# Editing a minibinder against a Burkholderia surface-adhesin E family protein

Target, a surface-adhesin E family protein from Burkholderia: MRTQSGLLEYETATTKYRGSNVVVWYRVTYDQPQSAPIGNYDREVVRVDIDCANDTAVFLAETFLLRGEAIFSPGVQTPAGQIGPDSLIHYVEQAACKSQ

Starting binder: SKEEVEAIAKEIVDLPEEEIKEVLKKLMERTKSPKIVFAVVEEVEKLKGKTSKLALKVTAFLLRYAHFILPPDEQSLAPQ

This is the structural model for those sequences.
Amino acid sequence: MRTQSGLLEYETATTKYRGSNVVVWYRVTYDQPQSAPIGNYDREVVRVDIDCANDTAVFLAETFLLRGEAIFSPGVQTPAGQIGPDSLIHYVEQAACKSQ
Amino acid sequence: SKEEVEAIAKEIVDLPEEEIKEVLKKLMERTKSPKIVFAVVEEVEKLKGKTSKLALKVTAFLLRYAHFILPPDEQSLAPQ
Repeated sequence: MRTQSGLLEYETATTKYRGSNVVVWYRVTYDQPQSAPIGNYDREVVRVDIDCANDTAVFLAETFLLRGEAIFSPGVQTPAGQIGPDSLIHYVEQAACKSQ
Repeated sequence: SKEEVEAIAKEIVDLPEEEIKEVLKKLMERTKSPKIVFAVVEEVEKLKGKTSKLALKVTAFLLRYAHFILPPDEQSLAPQ
């Protein structure tokens, strides 16, 4: 999926299904490097467990990269979050949950 | 605005990390702008006088939260 600032991609080959849940990798690539307190990055790679029935998600892994090198991999020990309408994860949810 | 960013930063600078996260989470929800939220984070760091692990933890949380509430086109921190 092309955006105004970059590219949102999800990975079908590694997608895992369990009941109404789907585990999927997605990545966000920015046309311009982003600058934040974590450092400079041009890509985020995320593994997410999406509950297709309840529209919630839990991050399983998250890595920020610059030019292919990981610069930051924060802890992902967070509770499930509600997927907002028109949110970035909503589009990943639509693609991954429909693939069933 | 700059004035609102500075005012918010002054209000939250002395709060515990989790309360700062909640204020900034709600600010992101209200403004739909990660740019405004991270301007506040920068102002908080400025008021504390040094970069801290607080800024690192808060930033990681807020970037993650942005994926849940903002569209793909609103994720960039770069000027349009």

All structures and binding outcomes here were predicted computationally, not measured in an assay.

## Leu63 to Tyr, Ile69 to Thr, Leu70 to Met

In the binder's fourth helix, Leu63 rested against target Tyr41 and Phe64, and Ile69 grazed target Ser87. Just beyond, Leu70 paired backbones with target Leu88. In this variant, the predicted interaction was weakened. Tyr63 added contact with target Ile38 and a hydrogen bond to Tyr41, so the contacts did not explain the loss. The starting design remained the incumbent.

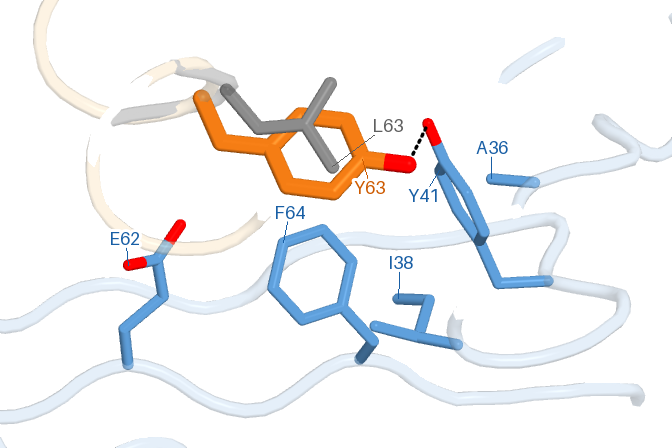
Leu63 to Tyr near target Ile38, Tyr41 and Phe64, with the old side chain gray, the new one orange and target residues blue. Here and below, any dashes link polar atoms that lie close in one sampled model; a bond that most other predictions lack is treated as absent in the text.

## Leu56 to Phe, His67 to Phe, Leu77 to Val

Leu56 touched target Ile38 and Phe72, His67 hydrogen-bonded to target Tyr26 and Glu44, and the loop backbone at Leu77 bonded to target Gln34. The computed effect on binding was unfavorable. Val77 gained contacts, but Phe56 only skimmed the target, and Phe67 set a nonpolar ring against the acid, probably a poor substitute for hydrogen bonds.

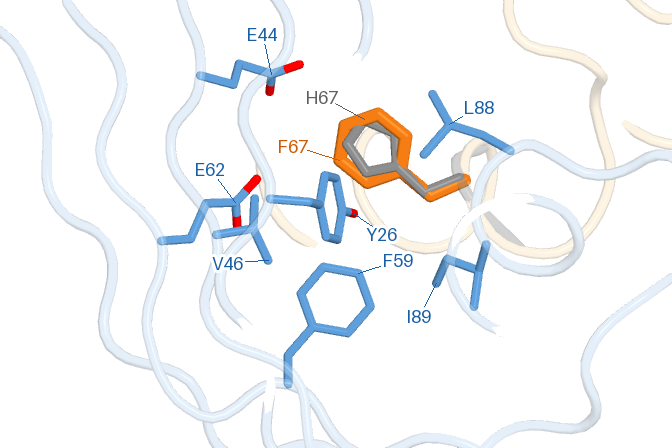
His67 to Phe near target Tyr26, Glu44 and Phe59.

## Ala60 to Glu, Leu63 to Tyr, Ala78 to Lys

Ala60 sat against target Phe72 and Pro74, Leu63 against target Tyr41 and Phe64, and Ala78 brushed target Gln34. Relative to the incumbent, these edits made a poorer predicted binder. Lys78 settled against Gln34 and Tyr63 repeated its earlier contacts, while Glu60 brought charge to a nonpolar patch, a possible cost.

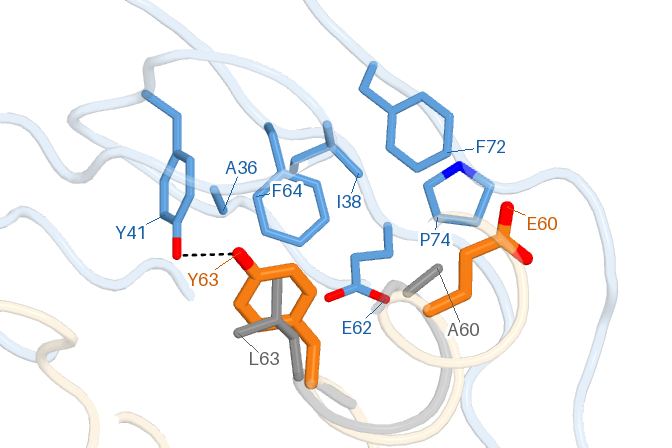
Leu63 to Tyr and Ala60 to Glu near target Tyr41, Phe64, Phe72 and Pro74.

## Arg64 to Lys, Leu77 to Phe

Arg64 lay against target Phe59, salt-bridged Glu62 and bonded to the Gly75 backbone. Leu77's backbone held target Gln34. The predicted interaction was greatly weakened, and the binder could not be placed reliably. Lysine keeps the charge but lacks arginine's broad hydrogen-bonding head, though Phe77 could equally have been responsible.

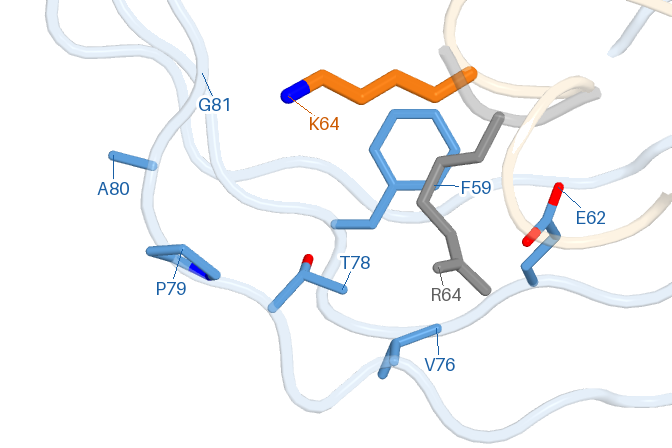
Arg64 to Lys, laid onto the incumbent's pose, near target Phe59 and Glu62.

## His67 to Arg, Gln80 to Val

His67 bonded to target Tyr26 and Glu44, while the C-terminal Gln80 had no lasting contact. The prediction was favorable, and this variant became the incumbent. Arg67 formed a salt bridge with target Glu44. Val80 paired backbones with target Pro33 and nestled against Ser35 and Asn40. Both the charge pairing and the anchored tail plausibly helped.

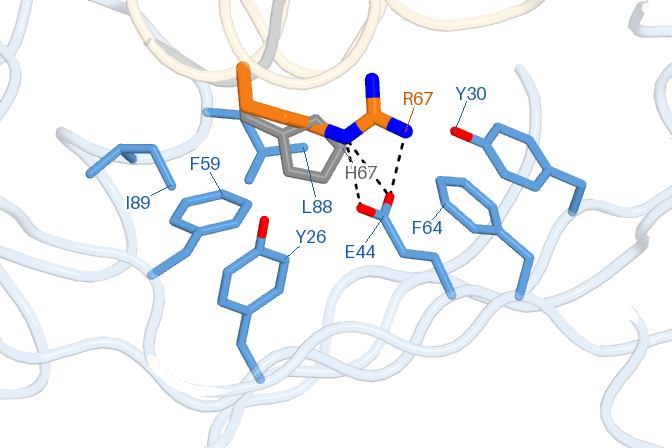
His67 to Arg near target Tyr26, Tyr30 and Glu44.

## Arg67 to Glu, Ile69 to Asn

Arg67 held the bridge to target Glu44, and Ile69 only grazed target Ser87. The edits made a far poorer predicted binder, with no dependable placement. Facing one acid with another was the likeliest cause.

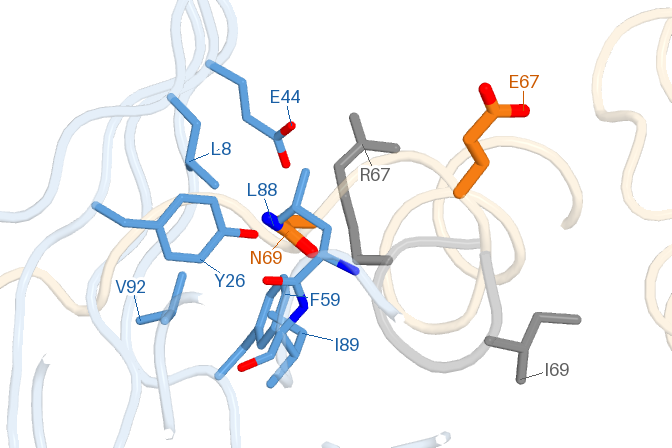
Arg67 to Glu and Ile69 to Asn, laid onto the incumbent's pose, near target Glu44 and Ile89.

## Phe68 to Leu, Leu77 to Gly

Phe68 covered a target patch including Ala57, Phe59, Ile83 and Ile89, and Leu77 touched target Gln34 and Ala36. The modelled interaction was strengthened, and both edits were carried forward. Leu68 kept most of its patch and the backbone bonds to target Gly84 and Ser87, while Gly77 made only glancing contact. In the third helix, binder Phe38 now reached target Ala36, and binder Val41 and Glu42 reached target Pro37. Smaller residues may have let the binder seat differently.

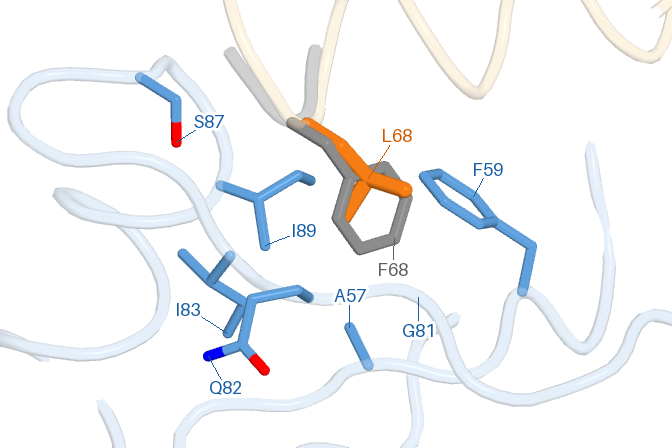
Phe68 to Leu near target Phe59, Ile83 and Ile89.

## Arg67 to Gln, Leu68 to Phe

Arg67 now bonded to target Tyr30 and Tyr41 as well as Glu44, and Leu68 lay against target Phe59, Ile83 and Ile89. The computed effect was strongly unfavorable. Phe68 regained target Ala57, and Gln67 hydrogen-bonded to target Tyr26 and Glu44 but could not form a salt bridge, suggesting that charge mattered.

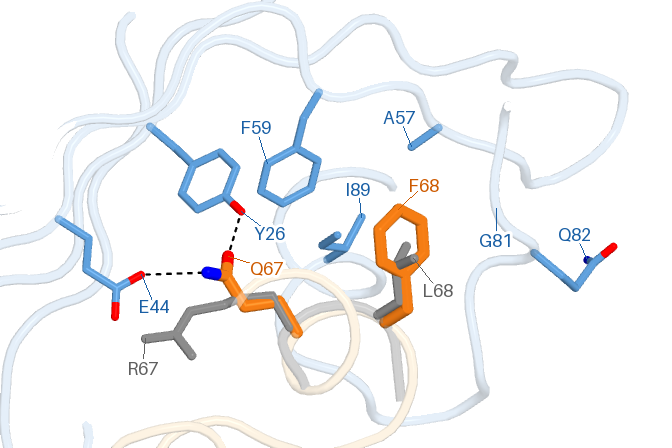
Arg67 to Gln and Leu68 to Phe near target Tyr26, Glu44 and Phe59.

## Leu70 to Val, Asp73 to Ile

Leu70 paired backbones with target Leu88, and the loop residue Asp73 hydrogen-bonded to target Thr3, Gln4 and Ser5. The result was a much poorer predicted binder. Val70 kept its pairing, but Ile73 merely leaned on Gln4, and binder Val80 lost its backbone bond. Removing the aspartate's bonds probably loosened the tail.

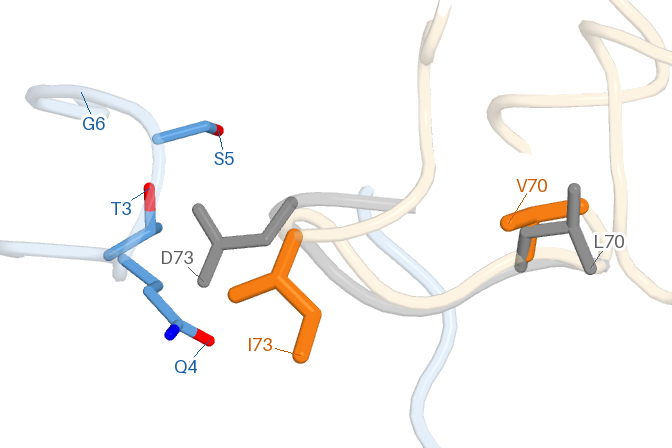
Asp73 to Ile and Leu70 to Val near target Thr3, Gln4 and Ser5.

## Leu63 to Phe, Arg64 to Leu

Leu63 touched target Ile38, Phe64 and Phe72, and Arg64 bridged to target Glu62. The predicted interaction was sharply weakened. Phe63 traded Phe72 for target Ala36 and Tyr41, Leu64 left Glu62 without its charged partner, and the third helix lost contacts. The missing bridge was a plausible cause, as was the ring's bulk.

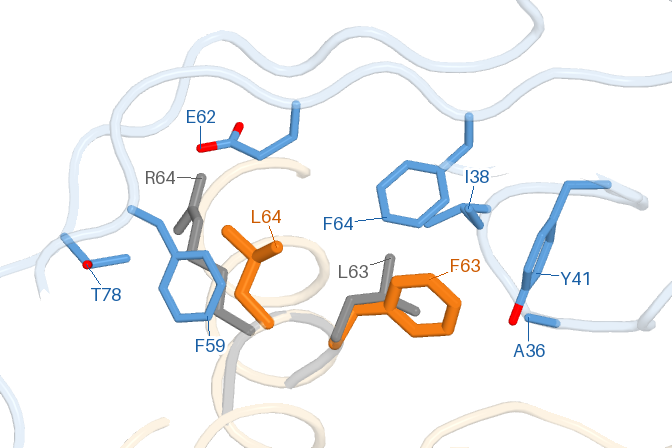
Arg64 to Leu and Leu63 to Phe near target Tyr41, Glu62 and Phe64.

## Arg67 to Phe, Leu70 to Asn

Arg67 engaged target Tyr30, Tyr41 and Glu44, and Leu70 held the target Leu88 backbone. The prediction was strongly unfavorable, and the binding arrangement uncertain. Phenylalanine could supply none of arginine's polar side-chain bonds, which likely contributed.

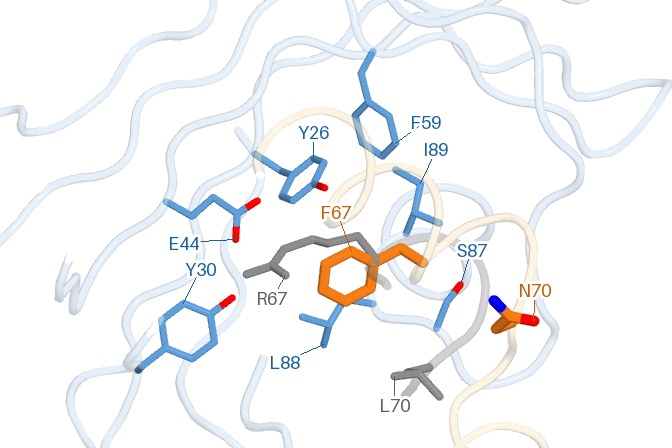
Arg67 to Phe and Leu70 to Asn near target Tyr30, Glu44 and Leu88.

## Leu68 to Phe, Pro71 to Met

Leu68 occupied the patch at target Phe59, while Pro71 skimmed target Asp86, Ser87 and Leu88. These edits made a far poorer predicted binder that could not be positioned with confidence. Phe68 had been tolerated in earlier incumbents, so losing proline's stiffening of the loop may have mattered too.

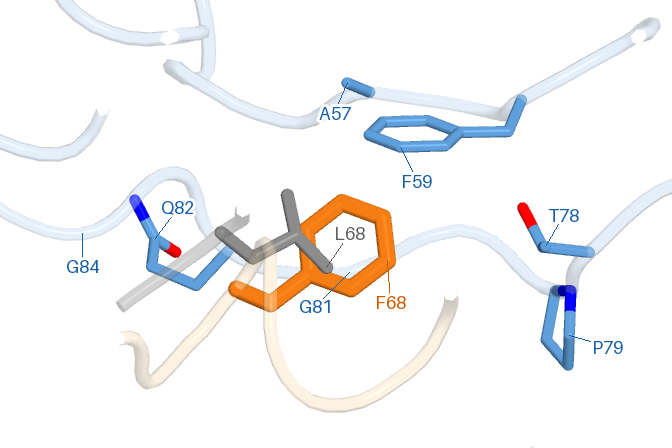
Leu68 to Phe near target Ala57, Phe59 and Gly81.

## Leu70 to Tyr, Asp73 to Leu

Leu70 bonded to target Leu88 through its backbone, and Asp73 gripped target Thr3 to Ser5. The modelled interaction was greatly weakened, with no trustworthy placement. Leucine's side chain cannot accept hydrogen bonds as aspartate's did, a likely reason, though Tyr70 was not tested separately.

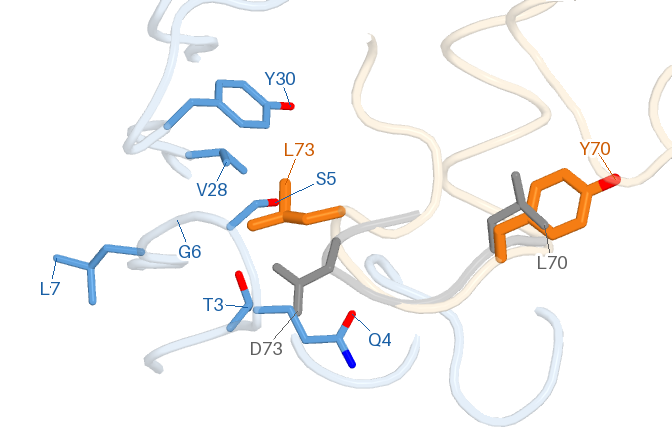
Asp73 to Leu and Leu70 to Tyr near target Thr3, Ser5 and Tyr30.

## Leu68 to Val, Asp73 to Gln

Leu68 reached target Phe59, Gly81, Ile83 and Ile89, and Asp73 held the target's N-terminal stretch. The computed effect was strongly unfavorable. Val68 kept its backbone bonds but lay against Phe59 alone, and Gln73 only brushed target Gln4 and Ser5. Valine seemed too short, and polarity alone apparently could not replace aspartate.

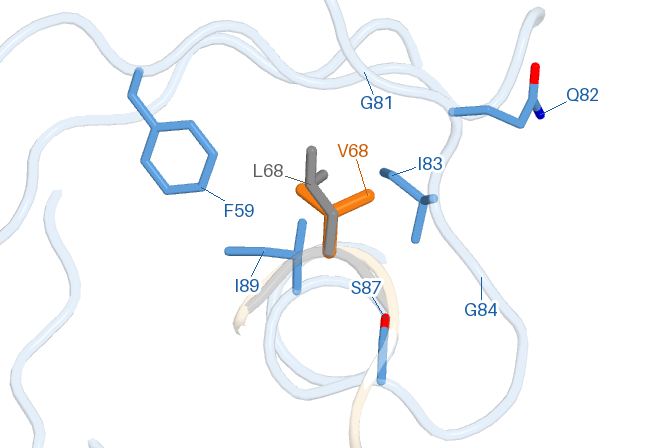
Leu68 to Val near target Phe59, Ile83 and Ile89.

## Asp73 to Tyr, Ser76 to Ile

Asp73 bonded to target Thr3 to Ser5, while Ser76 touched target Tyr30 and hydrogen-bonded to Gln34. The variant was a much poorer predicted binder. Tyr73 rested on target Gln4 and Ile76 made only faint contact, so both positions lost their hydrogen bonds, probably at a cost.

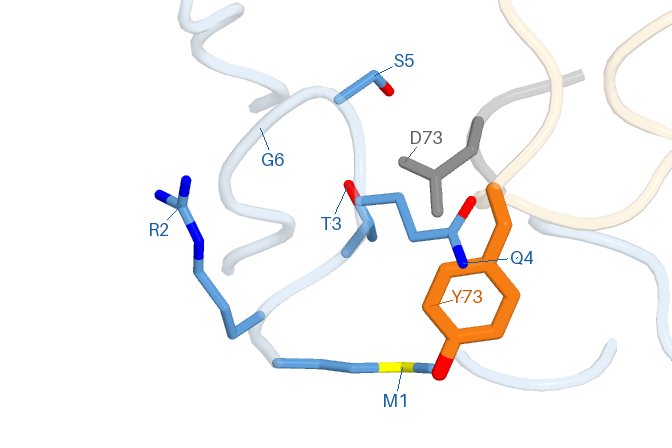
Asp73 to Tyr near target Thr3, Gln4 and Ser5.

## Ile36 to Lys, Leu63 to Met, Gln75 to Val

Ile36, in the third helix, had no lasting target contact. Leu63 touched target Ile38, Phe64 and Phe72, and Gln75 bonded to target Tyr30 and touched Leu88. The predicted interaction was strengthened, giving a new incumbent. Lys36 stayed off the interface, Val75 kept only Leu88, and binder Ser76 gained a bond to target Tyr41. Met63 reached target Ala36, Ile38, Tyr41 and Phe64, just as Phe63 had. Its flexibility may have suited that pocket better, but no edit could be credited alone.

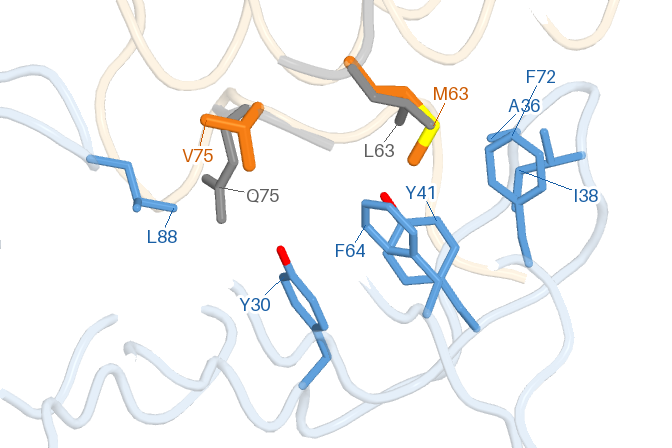
Leu63 to Met and Gln75 to Val near target Ile38, Tyr41, Phe64 and Leu88.

## Phe38 to Ile, Arg67 to Glu

Binder Phe38 covered target Ala36 and Pro37, and Arg67 bridged to target Glu44. The prediction was strongly unfavorable. Ile38 scarcely reached Pro37. Glu67 bonded to target Tyr26 but sat close to Glu44, where repulsion was likely. Binder Arg64 took up a bridge to Glu44, evidently without compensating.

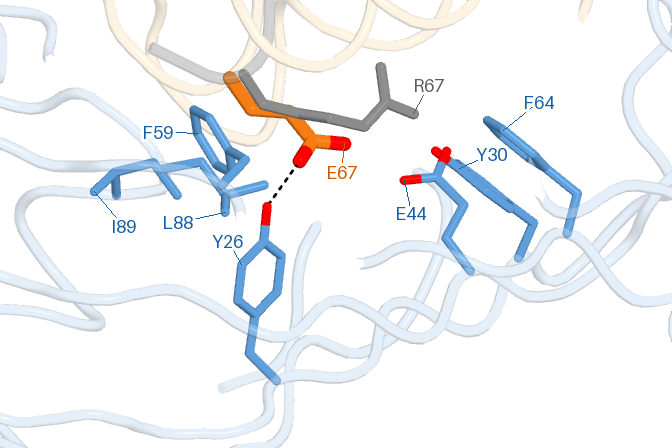
Arg67 to Glu near target Tyr26, Tyr30 and Glu44.

## Ala60 to Tyr, Ser76 to Ile

Ala60 sat against target Phe72 and Pro74, and Ser76 bonded to target Gln34 and Tyr41. The edits made a far poorer predicted binder. Tyr60 gained a hydrogen bond to target Glu62, but Ile76 lost serine's bonds, and contacts with target Ala36 to Ile38 thinned. The larger side chains may have shifted the binder.

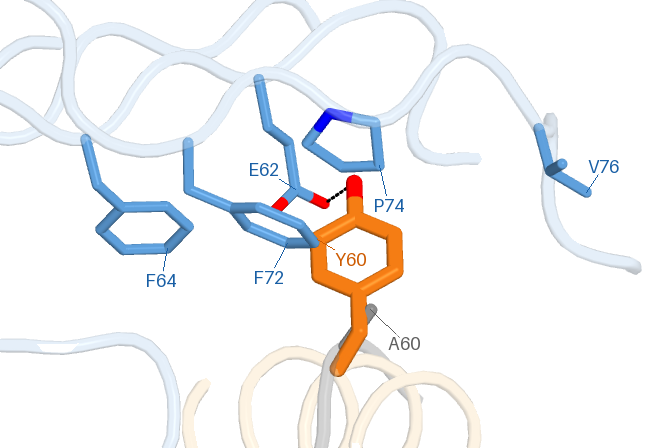
Ala60 to Tyr near target Glu62, Phe72 and Pro74.

## What this target wants from a binder

The best design carried Lys36, Met63, Arg67, Leu68, Val75, Gly77 and Val80. It had a confidently modelled interface and was predicted to bind far better than the start.

Final binder: SKEEVEAIAKEIVDLPEEEIKEVLKKLMERTKSPKKVFAVVEEVEKLKGKTSKLALKVTAFLMRYARLILPPDEVSGAPV

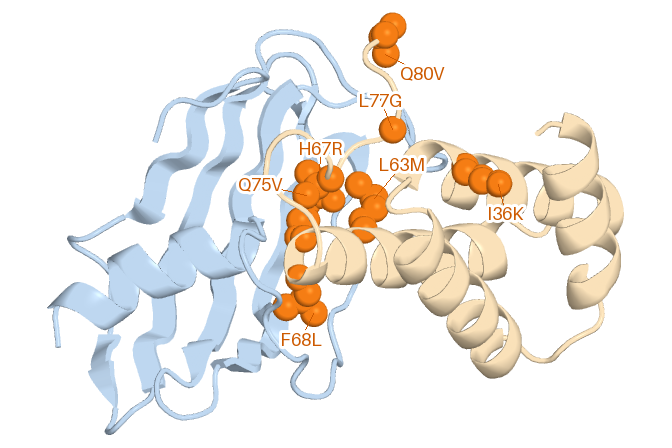
The final complex, with the target pale blue, the binder pale orange and side chains changed from the start as orange spheres.

Edits always came in groups, so these preferences are inferences. On the fourth helix, the predictions favored arginines at binder positions 64 and 67, facing target Glu62 and Glu44. Around them, they favored modest nonpolar side chains: Ala60 against target Phe72, Met63 between target Ile38 and Phe64, and Leu68 over target Phe59 and Ile89. Binder Phe38 added cover over target Ala36 and Pro37.

In the tail, they favored Asp73 bonding to target Thr3 to Ser5, Ser76 bonding to target Gln34 and Tyr41, and backbone pairing from Leu70 and Val80.

The predictions disfavored variants with an acid or neutral replacement for Arg67, aromatic rings at binder positions 60 or 63, valine at 68, or any tested substitute for Arg64, Leu70, Asp73 or Ser76.